Shaping a nanobody against a peptidase propeptide domain-containing protein

The target is a peptidase propeptide domain-containing protein from Pseudomonadota, possibly a single domain of it. Its sequence is: MIDNDTALEIARKRAEENGWPFGEPVWIEYRPGWLGRSGRFEIETSAGMLGSKSLFEIDAATGQILSAAYIPR

The binder is a nanobody of 119 residues, starting as: EVQLLESGGGLVQPGGSLRLSCAASGRTSGFAFMAWFRQAPGKERELVSEISREGYTAYADSVKGRFTISRDNSKNTLYLQMNSLKPEDTAVYYCNALKFERRGAGDYWGQGTLVTVSS

Structure prediction before any mutation:
């Protein structure tokens, strides 16, 4: 299982590639898997700032990006 | 799947207060951010305030110090306490929620509740 810092770096690199902001505060939470499925990290950016957000889900076993979204506001 | 229902709007005099509520129902797990937007007649919808699931809050400059956003995660309910209301606050207020879903973020909206501030 990868750690929080590894998951954050994966998400940050994706944001850089896409030109998305990766603003603080950044929140990361591990969500355990079900019935043999690996868990995932949920990452939320800019939690205390009004406006656009980047959201990520990362496979905790492999580091694969399961979803990534830029939410303009 | 997810339904948001606002309440608490009404007619109030300048300087008065109102408290808006937004009850979420359906598949309510996984909410990341909840927010209040408003739209005055003839204007574009604007973001008024938002709150993270962890409780971090943010406000538009025009409402800072007068409005307070909060959420009750156990009841899946969002609130907006509006104090020192001004005629400029007259608008339809919309509840908004962002949710982690299998295909990225889900973006959900309520039907709105009217707030009228008039002398």
């Amino acid at each position: 299982m990868i750690d929080n810092d590894t998951a954050l770096e994966i998400a940050r690199k994706r944001a850089e590639e896409n030109g998305w902001p990766f603003g603080e505060p950044v929140w990361i939470e591990y969500r355990p898997g079900w019935l043999g499925r690996s868990g995932r990290f949920e990452i939320e950016t800019s939690a205390g700032m009004l406006g656009s957000k980047s959201l990520f889900e990362i496979d905790a076993a492999t580091g694969q990006i399961l979803s990534a979204a830029y939410i303009p506001r | 799947e997810v339904q948001l229902l606002e309440s608490g709007g009404g007619l109030v005099q300048p300087g008065g207060s109102l408290r808006l509520s937004c009850a979420a129902s359906g598949r309510t797990s996984g909410f990341a951010f909840m927010a209040w937007f408003r739209q005055a007649p003839g204007k574009e919808r604007e973001l008024v305030s938002e709150i993270s699931r962890e409780g971090y809050t943010a406000y538009a400059d025009s409402v800072k110090g007068r409005f307070t956003i909060s959420r009750d995660n156990s009841k899946n309910t969002l609130y907006l306490q509006m104090n020192s209301l001004k005629p400029e606050d007259t608008a339809v207020y919309y509840c908004n929620a962002l949710k982690f879903e299998r295909r990225g973020a889900g973006d959900y909206w309520g039907q709105g509740t009217l707030v009228t501030v008039s002398s």

Numbering runs sequentially along each chain, with no antibody scheme. The target's site lies mostly on strands, where acidic E29, E42, E44 and E57 mix with basic R31 and K53 and hydrophobic W27, L55 and I71. Target loops add P25, M49, L50 and R73.

All structures and changes in binding here are computed, not measured. Each variant is compared with the working design, the best one so far.

Problem: Is the F33->N/E101->K variant likely to gain or lose affinity for the target?

Solution: Likely neither; predicted affinity holds. In CDR1, F33 rests against target E44, A47 and K53. The smaller N33 keeps target K53 and hydrogen-bonds to target R73. In CDR3, E101 only grazes target E57, while K101 makes a backbone hydrogen bond to target S67. Binder L98 and F100 gain packing, but binder R53 loses its salt bridge to target E44. Gains and losses may cancel, and the working design stays.

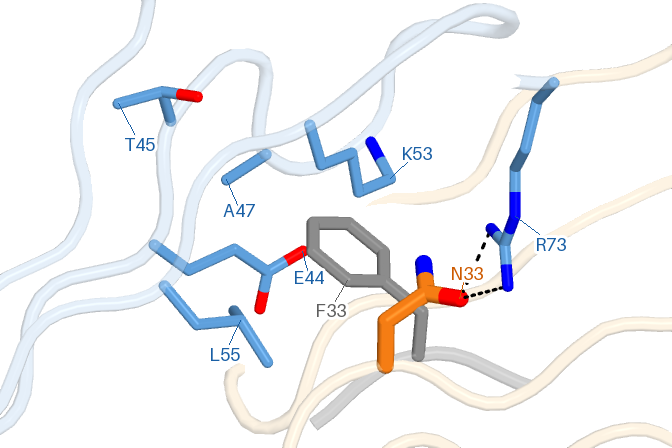
F33->N beside target E44, A47, K53 and R73, with the old side chain gray, the new one orange and target residues blue. In every panel, a dashed line is a polar contact in that particular model; the description keeps to bonds found in a majority of the models.

Problem: What is the verdict on Y56->F/E101->Y?

Solution: Detrimental, by prediction. Y56 in CDR2 lies against target P25 and A47, and phenylalanine keeps its ring but drops the hydroxyl. Tyrosine at 101 adds bulk where there is little contact. The variant cannot be placed reliably on the target, so the cause stays open. Neither mutation is kept.

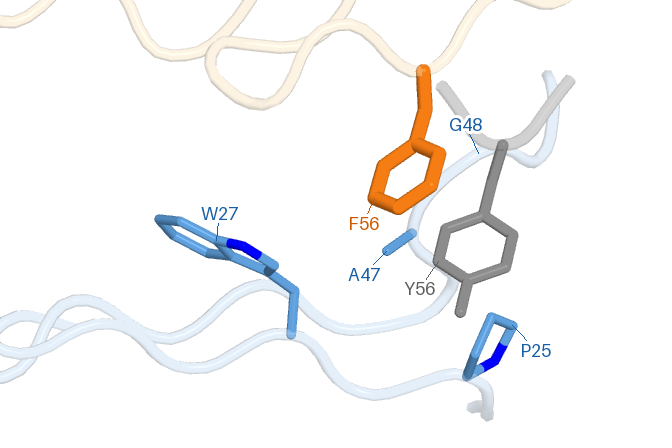
Y56->F near target P25, W27 and A47.

Problem: Does R53->K affect how the nanobody binds the target?

Solution: It seems to: predicted binding weakens. R53 in CDR2 forms salt bridges with target E29, E42 and E44, and with lysine no dependable binding arrangement emerges. Since the charge is unchanged, arginine's reach and broad hydrogen-bonding head probably matter on this acidic patch. R53 stays.

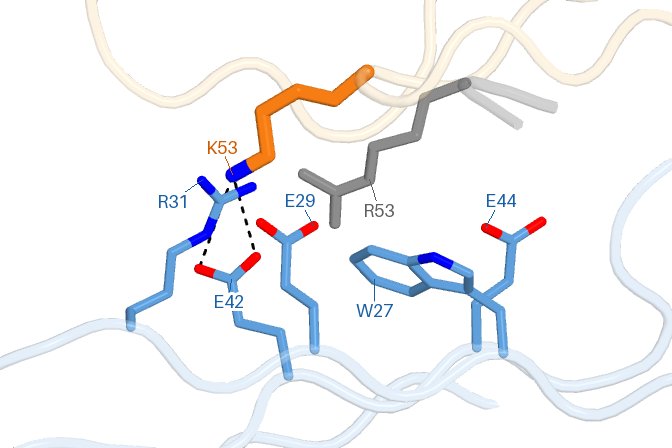
R53->K among target E29, R31, E42 and E44.

Problem: Does N96->K/A105->I reduce the binder's affinity for the target?

Solution: Yes, it is predicted to. In CDR3, N96 hydrogen-bonds to target R73 and A105 sits against target I71. Lysine could repel that arginine, and isoleucine could crowd a spot that fits a methyl group. The modelled complex is too uncertain to tell, and both mutations are dropped.

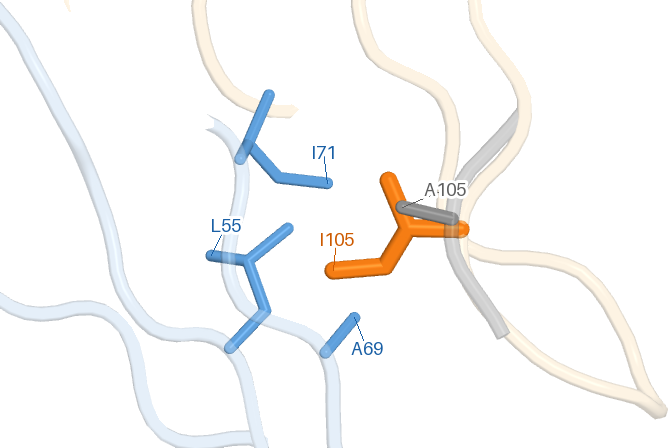
A105->I near target L55, A69 and I71, with the variant laid onto the earlier design's pose.

Problem: Is F33->V/E54->Q likely to gain or lose affinity?

Solution: It is predicted to gain affinity. V33 only brushes target E44, K53 and R73, giving up the packing of the larger ring. In CDR2, Q54 keeps the hydrogen bond and packing that E54 has with target W27, but no longer holds a negative charge near target E44. Elsewhere, binder A32 shifts from target E44 to L55, and binder R53 loses its salt bridge to target E44. Relief of repulsion is a plausible benefit, though neither mutation is tested alone. Both enter the working design.

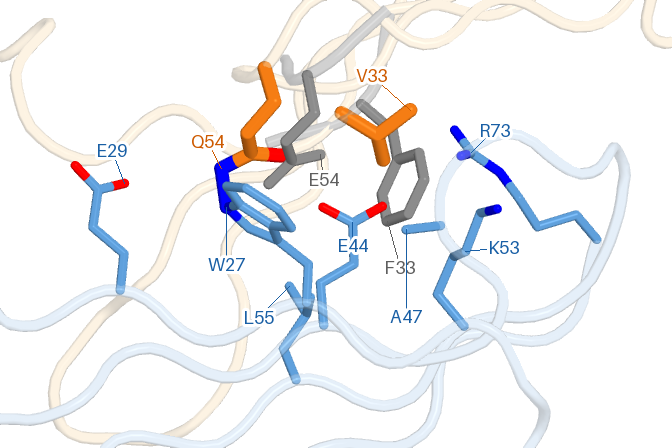
F33->V/E54->Q with target W27, E44, K53 and R73.

Problem: What is the verdict on S52->A/L98->P?

Solution: Strongly detrimental in the prediction. S52 in CDR2 has only slight contact with target E44 and G48, whereas L98 in CDR3 leans on target I71 and R73. Proline would shorten that hydrophobic contact and constrain the backbone, while alanine removes a hydroxyl. With no trustworthy structure for the variant, these remain possibilities. The pair is discarded.

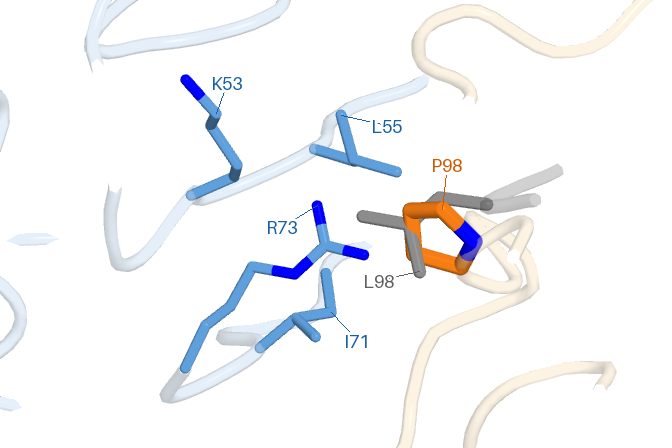
L98->P by target K53, L55, I71 and R73, with the variant superposed on the earlier design's pose.

Problem: Does S52->N affect binding?

Solution: It doesn't appear to; predicted binding is about the same. Like serine, N52 skims target E44 and G48, and it also brushes target A47. The longer polar side chain seems to fit without forming a firm interaction, and the working design keeps S52.

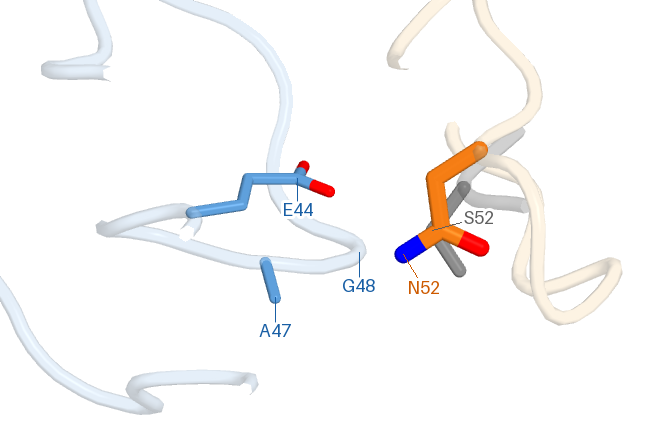
S52->N beside target E44, A47 and G48.

Problem: Does E50->T/A105->P reduce affinity?

Solution: Yes, predicted affinity falls sharply. E50 in CDR2 lies along target L50 and forms salt bridges with target K53 and R73, which short, neutral threonine cannot reproduce. A105 now contacts target L55 and I71, and proline may distort CDR3 there. Either could explain why no clear binding mode is found. Neither is carried forward.

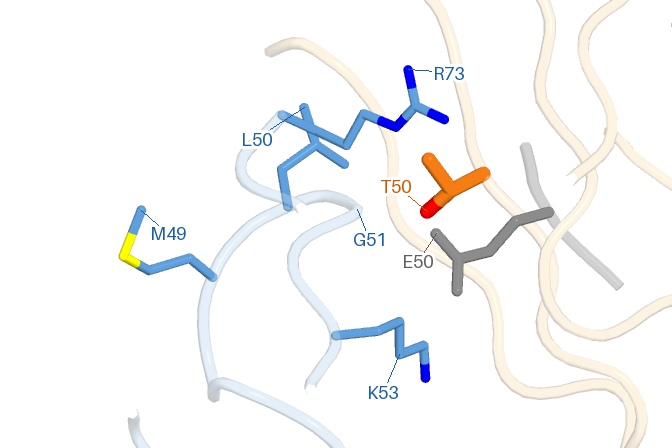
E50->T facing target L50, K53 and R73.

Problem: Is the E50->Q/A58->W variant likely to gain or lose affinity?

Solution: It is predicted to lose a great deal. Glutamine retains the shape of E50 but lacks the charge that pairs with target K53 and R73. A58 in CDR2 nestles against target M49 and L50, where tryptophan may be too large. The variant's placement is uncertain and the effects cannot be separated. The working design stands.

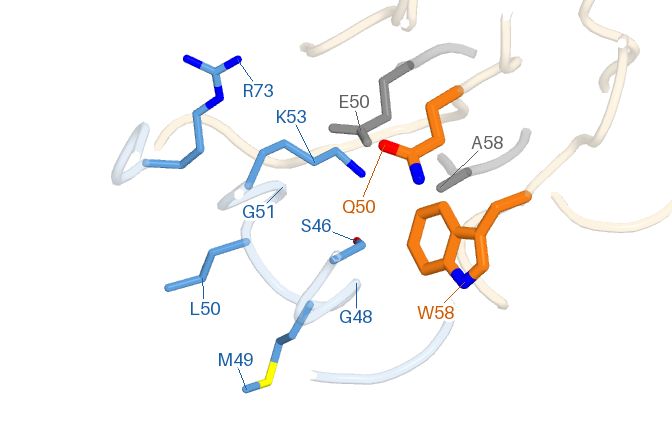
E50->Q/A58->W around target M49, L50, K53 and R73.

Problem: What is the verdict on A32->G/R102->Q?

Solution: Highly detrimental, as computed. A32 in CDR1 touches target L55, and R102 in CDR3 only grazes target E57, L66 and S67. Glycine may loosen CDR1, and glutamine removes a positive charge near an acid. Still, such modest contacts do not explain so large a loss, and the variant gives no reliable complex. It is set aside.

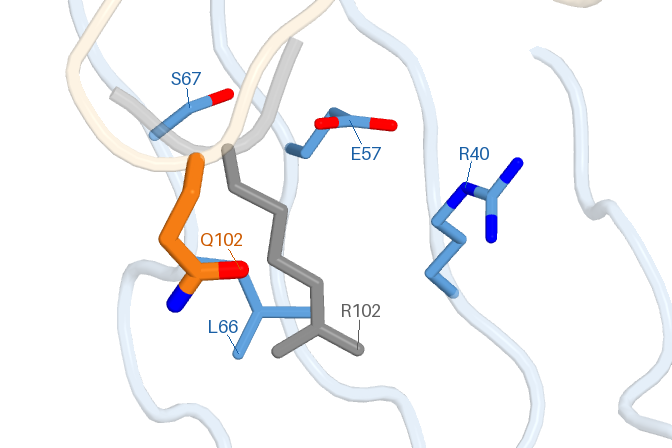
R102->Q near target R40, E57, L66 and S67.

Problem: Does A58->D/L98->F affect binding?

Solution: It seems to: predicted binding weakens greatly. Aspartate at 58 would put a charge against hydrophobic target M49 and L50. Phenylalanine at 98 stays hydrophobic, but its rigid ring may not fit where leucine meets target I71 and R73. No convincing structure is available to test either idea, and both mutations are left behind.

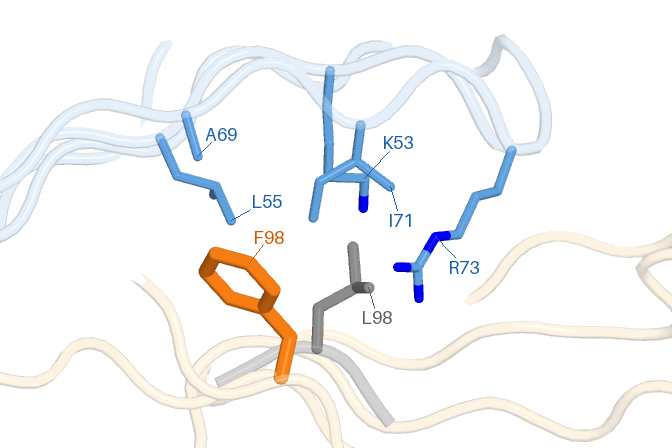
L98->F among target K53, L55, I71 and R73.

Problem: Does E50->Y/F100->Y reduce affinity?

Solution: Yes, the predicted reduction is large, and the variant finds no settled position. Tyrosine at 50 cannot make the salt bridges to target K53 and R73. F100 in CDR3 spreads across target E42, I43, L55, F56 and E57, where an added hydroxyl may be hard to accommodate. Either change could be costly, so E50 and F100 both deserve attention. The working design is unchanged.

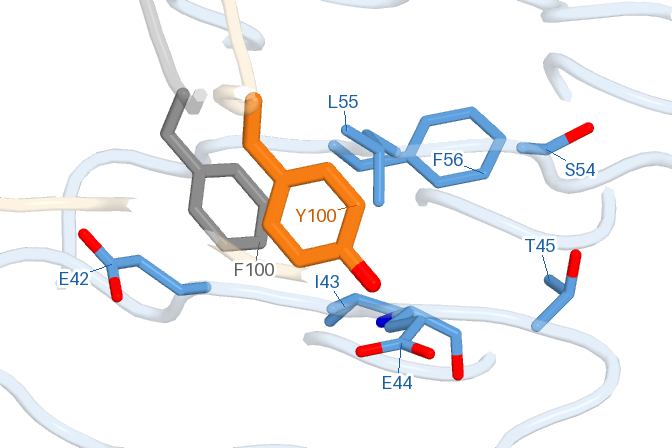
F100->Y over target E42, I43, L55 and F56, with the variant laid onto the earlier design's pose.

Problem: Is F100->I/R102->Q likely to gain or lose affinity?

Solution: It is expected to lose heavily. Branched isoleucine probably cannot cover the target strands around I43 and L55 as the flat ring of F100 does. However, R102->Q, near target E57, also appears in an earlier variant that fares badly, so the ring's loss cannot take sole blame. The bound arrangement is unresolved, and neither mutation is kept.

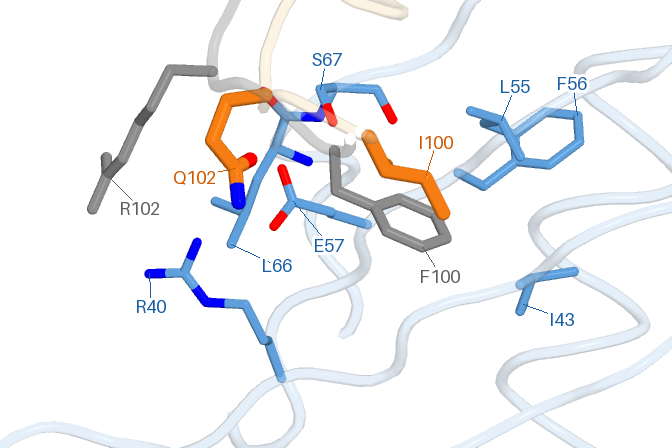
F100->I/R102->Q near target I43, L55, E57 and S67, with the variant superposed on the earlier design's pose.

Problem: What is the verdict on S52->N/R103->G?

Solution: Beneficial, by prediction. Where S52 hardly reaches target E44, N52 now packs against it and forms a hydrogen bond. R103 in CDR3 has no consistent target contact, but G103 makes a main-chain hydrogen bond with the backbone of target L66. The gain comes despite binder E50 moving close to the like charge of target E44. Because S52->N alone is neutral, R103->G seems necessary, on its own or together with N52; glycine's flexibility may let the loop settle closer. Both join the working design.

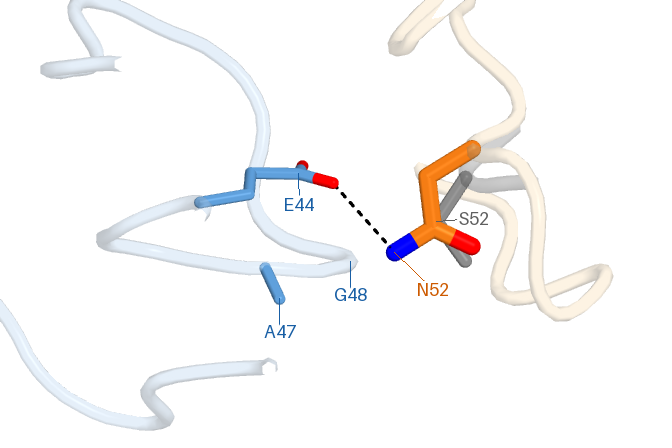
S52->N with target E44, A47 and G48.

Problem: Does A58->Q affect binding?

Solution: It seems to: predicted binding improves. A58 offers only packing against target M49 and L50. Q58 keeps the contact with target L50 and hydrogen-bonds to the backbone of target M49. Nearby, binder E50 gains a hydrogen bond to the backbone of target G51 and is no longer close to target E44. A slender, neutral amide appears to suit this loop, whereas the variants carrying tryptophan or aspartate here, each with a second mutation, fare badly. Q58 is carried forward.

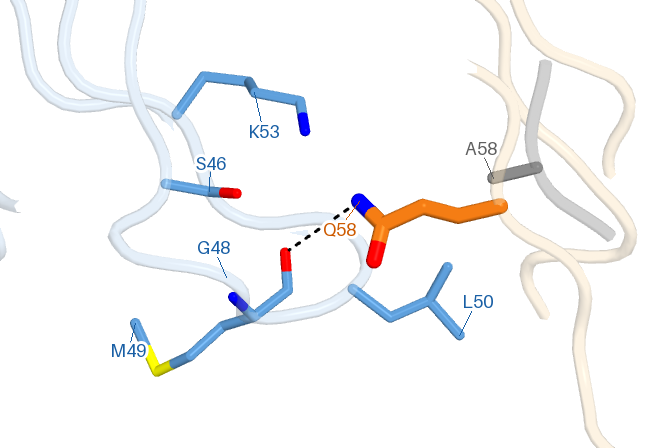
A58->Q against target G48, M49 and L50.

Problem: Does A32->Y/R53->K reduce affinity?

Solution: Yes, computed affinity drops steeply. A32 by now only brushes target L55, while Y32 presses on target E42. Binder K53 keeps arginine's salt bridges to target E29 and E42, and the same unfavorable closeness to target R31. The losses lie elsewhere: binder E50 gives up its salt bridge to target R73, and binder V33 and N52 lose packing on target E44 and W27, respectively. Lysine alone is already unfavorable, and tyrosine's bulk may further shift the interface. The pair is rejected.

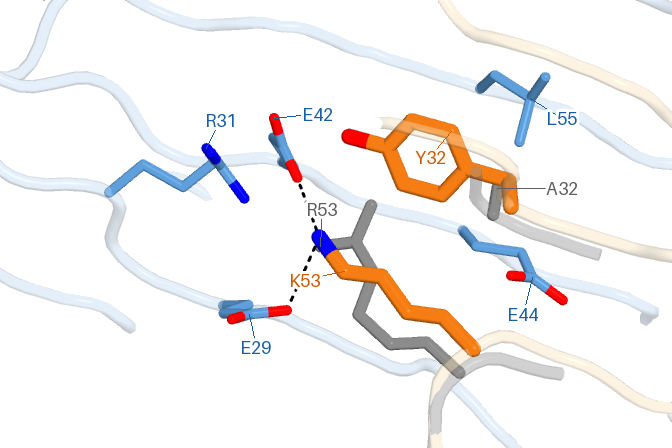
A32->Y/R53->K among target E29, R31, E42 and L55.

Problem: Is the V33->I/Y56->R variant likely to gain or lose affinity?

Solution: It is predicted to lose by a wide margin. I33 meets target E44 and K53 just as V33 does. Y56 lies against target P25 and W27, while R56 keeps only the latter and adds a salt bridge to target E44. Meanwhile, binder R53 loses its salt bridge to target E29, which binder Q54 now contacts, and binder E50 loses its hydrogen bond to target G51. The new ion pair may come at the expense of the surrounding network, though neither mutation is isolated. The working design stays.

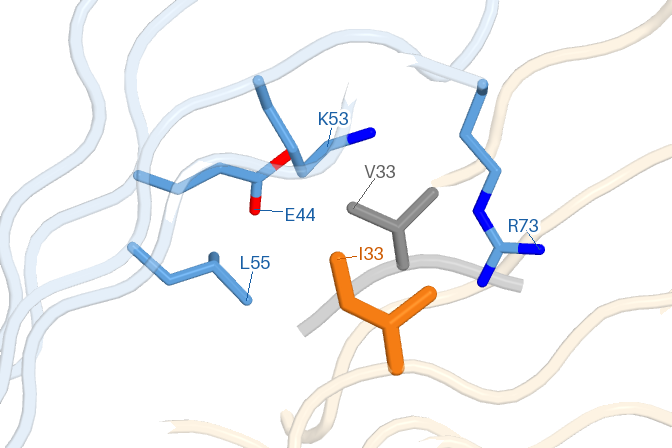
V33->I beside target E44, K53, L55 and R73.

The best design overall carries F33->V/S52->N/E54->Q/A58->Q/R103->G. It is predicted to bind far better than the starting nanobody, with a confidently modelled interface. Its sequence is: EVQLLESGGGLVQPGGSLRLSCAASGRTSGFAVMAWFRQAPGKERELVSEINRQGYTQYADSVKGRFTISRDNSKNTLYLQMNSLKPEDTAVYYCNALKFERGGAGDYWGQGTLVTVSS

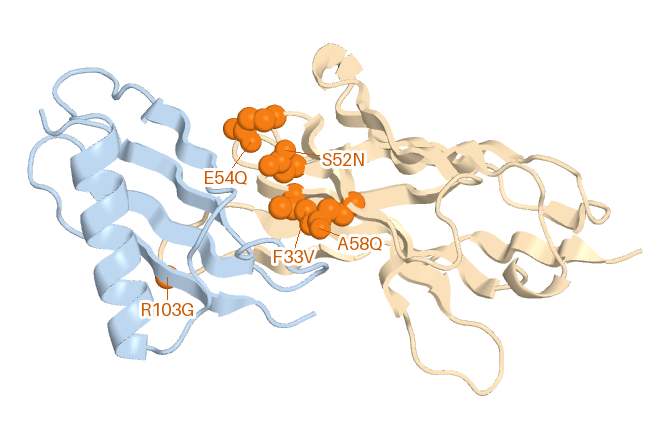
The whole final complex, with the target pale blue, the binder pale orange and side chains that differ from the start as orange spheres.

Against this target, the predictions favor a CDR2 that matches both kinds of charge: glutamate at binder position 50 for target K53 and R73, and arginine at 53 for target E29 and E42. Around these they favor neutral amides, with binder N52 at target E44, Q54 on target W27 and Q58 at the backbone of target M49. Hydrophobic and aromatic packing comes from binder Y56 on target P25 and W27, L98 and A105 on target I71, and F100 across target I43 and L55. Framework F37 and L47 support target R73 and L50, and binder N96 also hydrogen-bonds to target R73. Modest side chains at binder positions 32 and 33, and glycine at 103, complete the favored pattern.

The predictions disfavor lysine at binder position 53, even though it preserves charge. Less certainly, since the evidence comes from paired mutations, they disfavor removing the charge at 50 or 102, replacing Y56, N96, L98 or F100, placing a large ring or an acid at 58, and putting proline at CDR3 contact positions.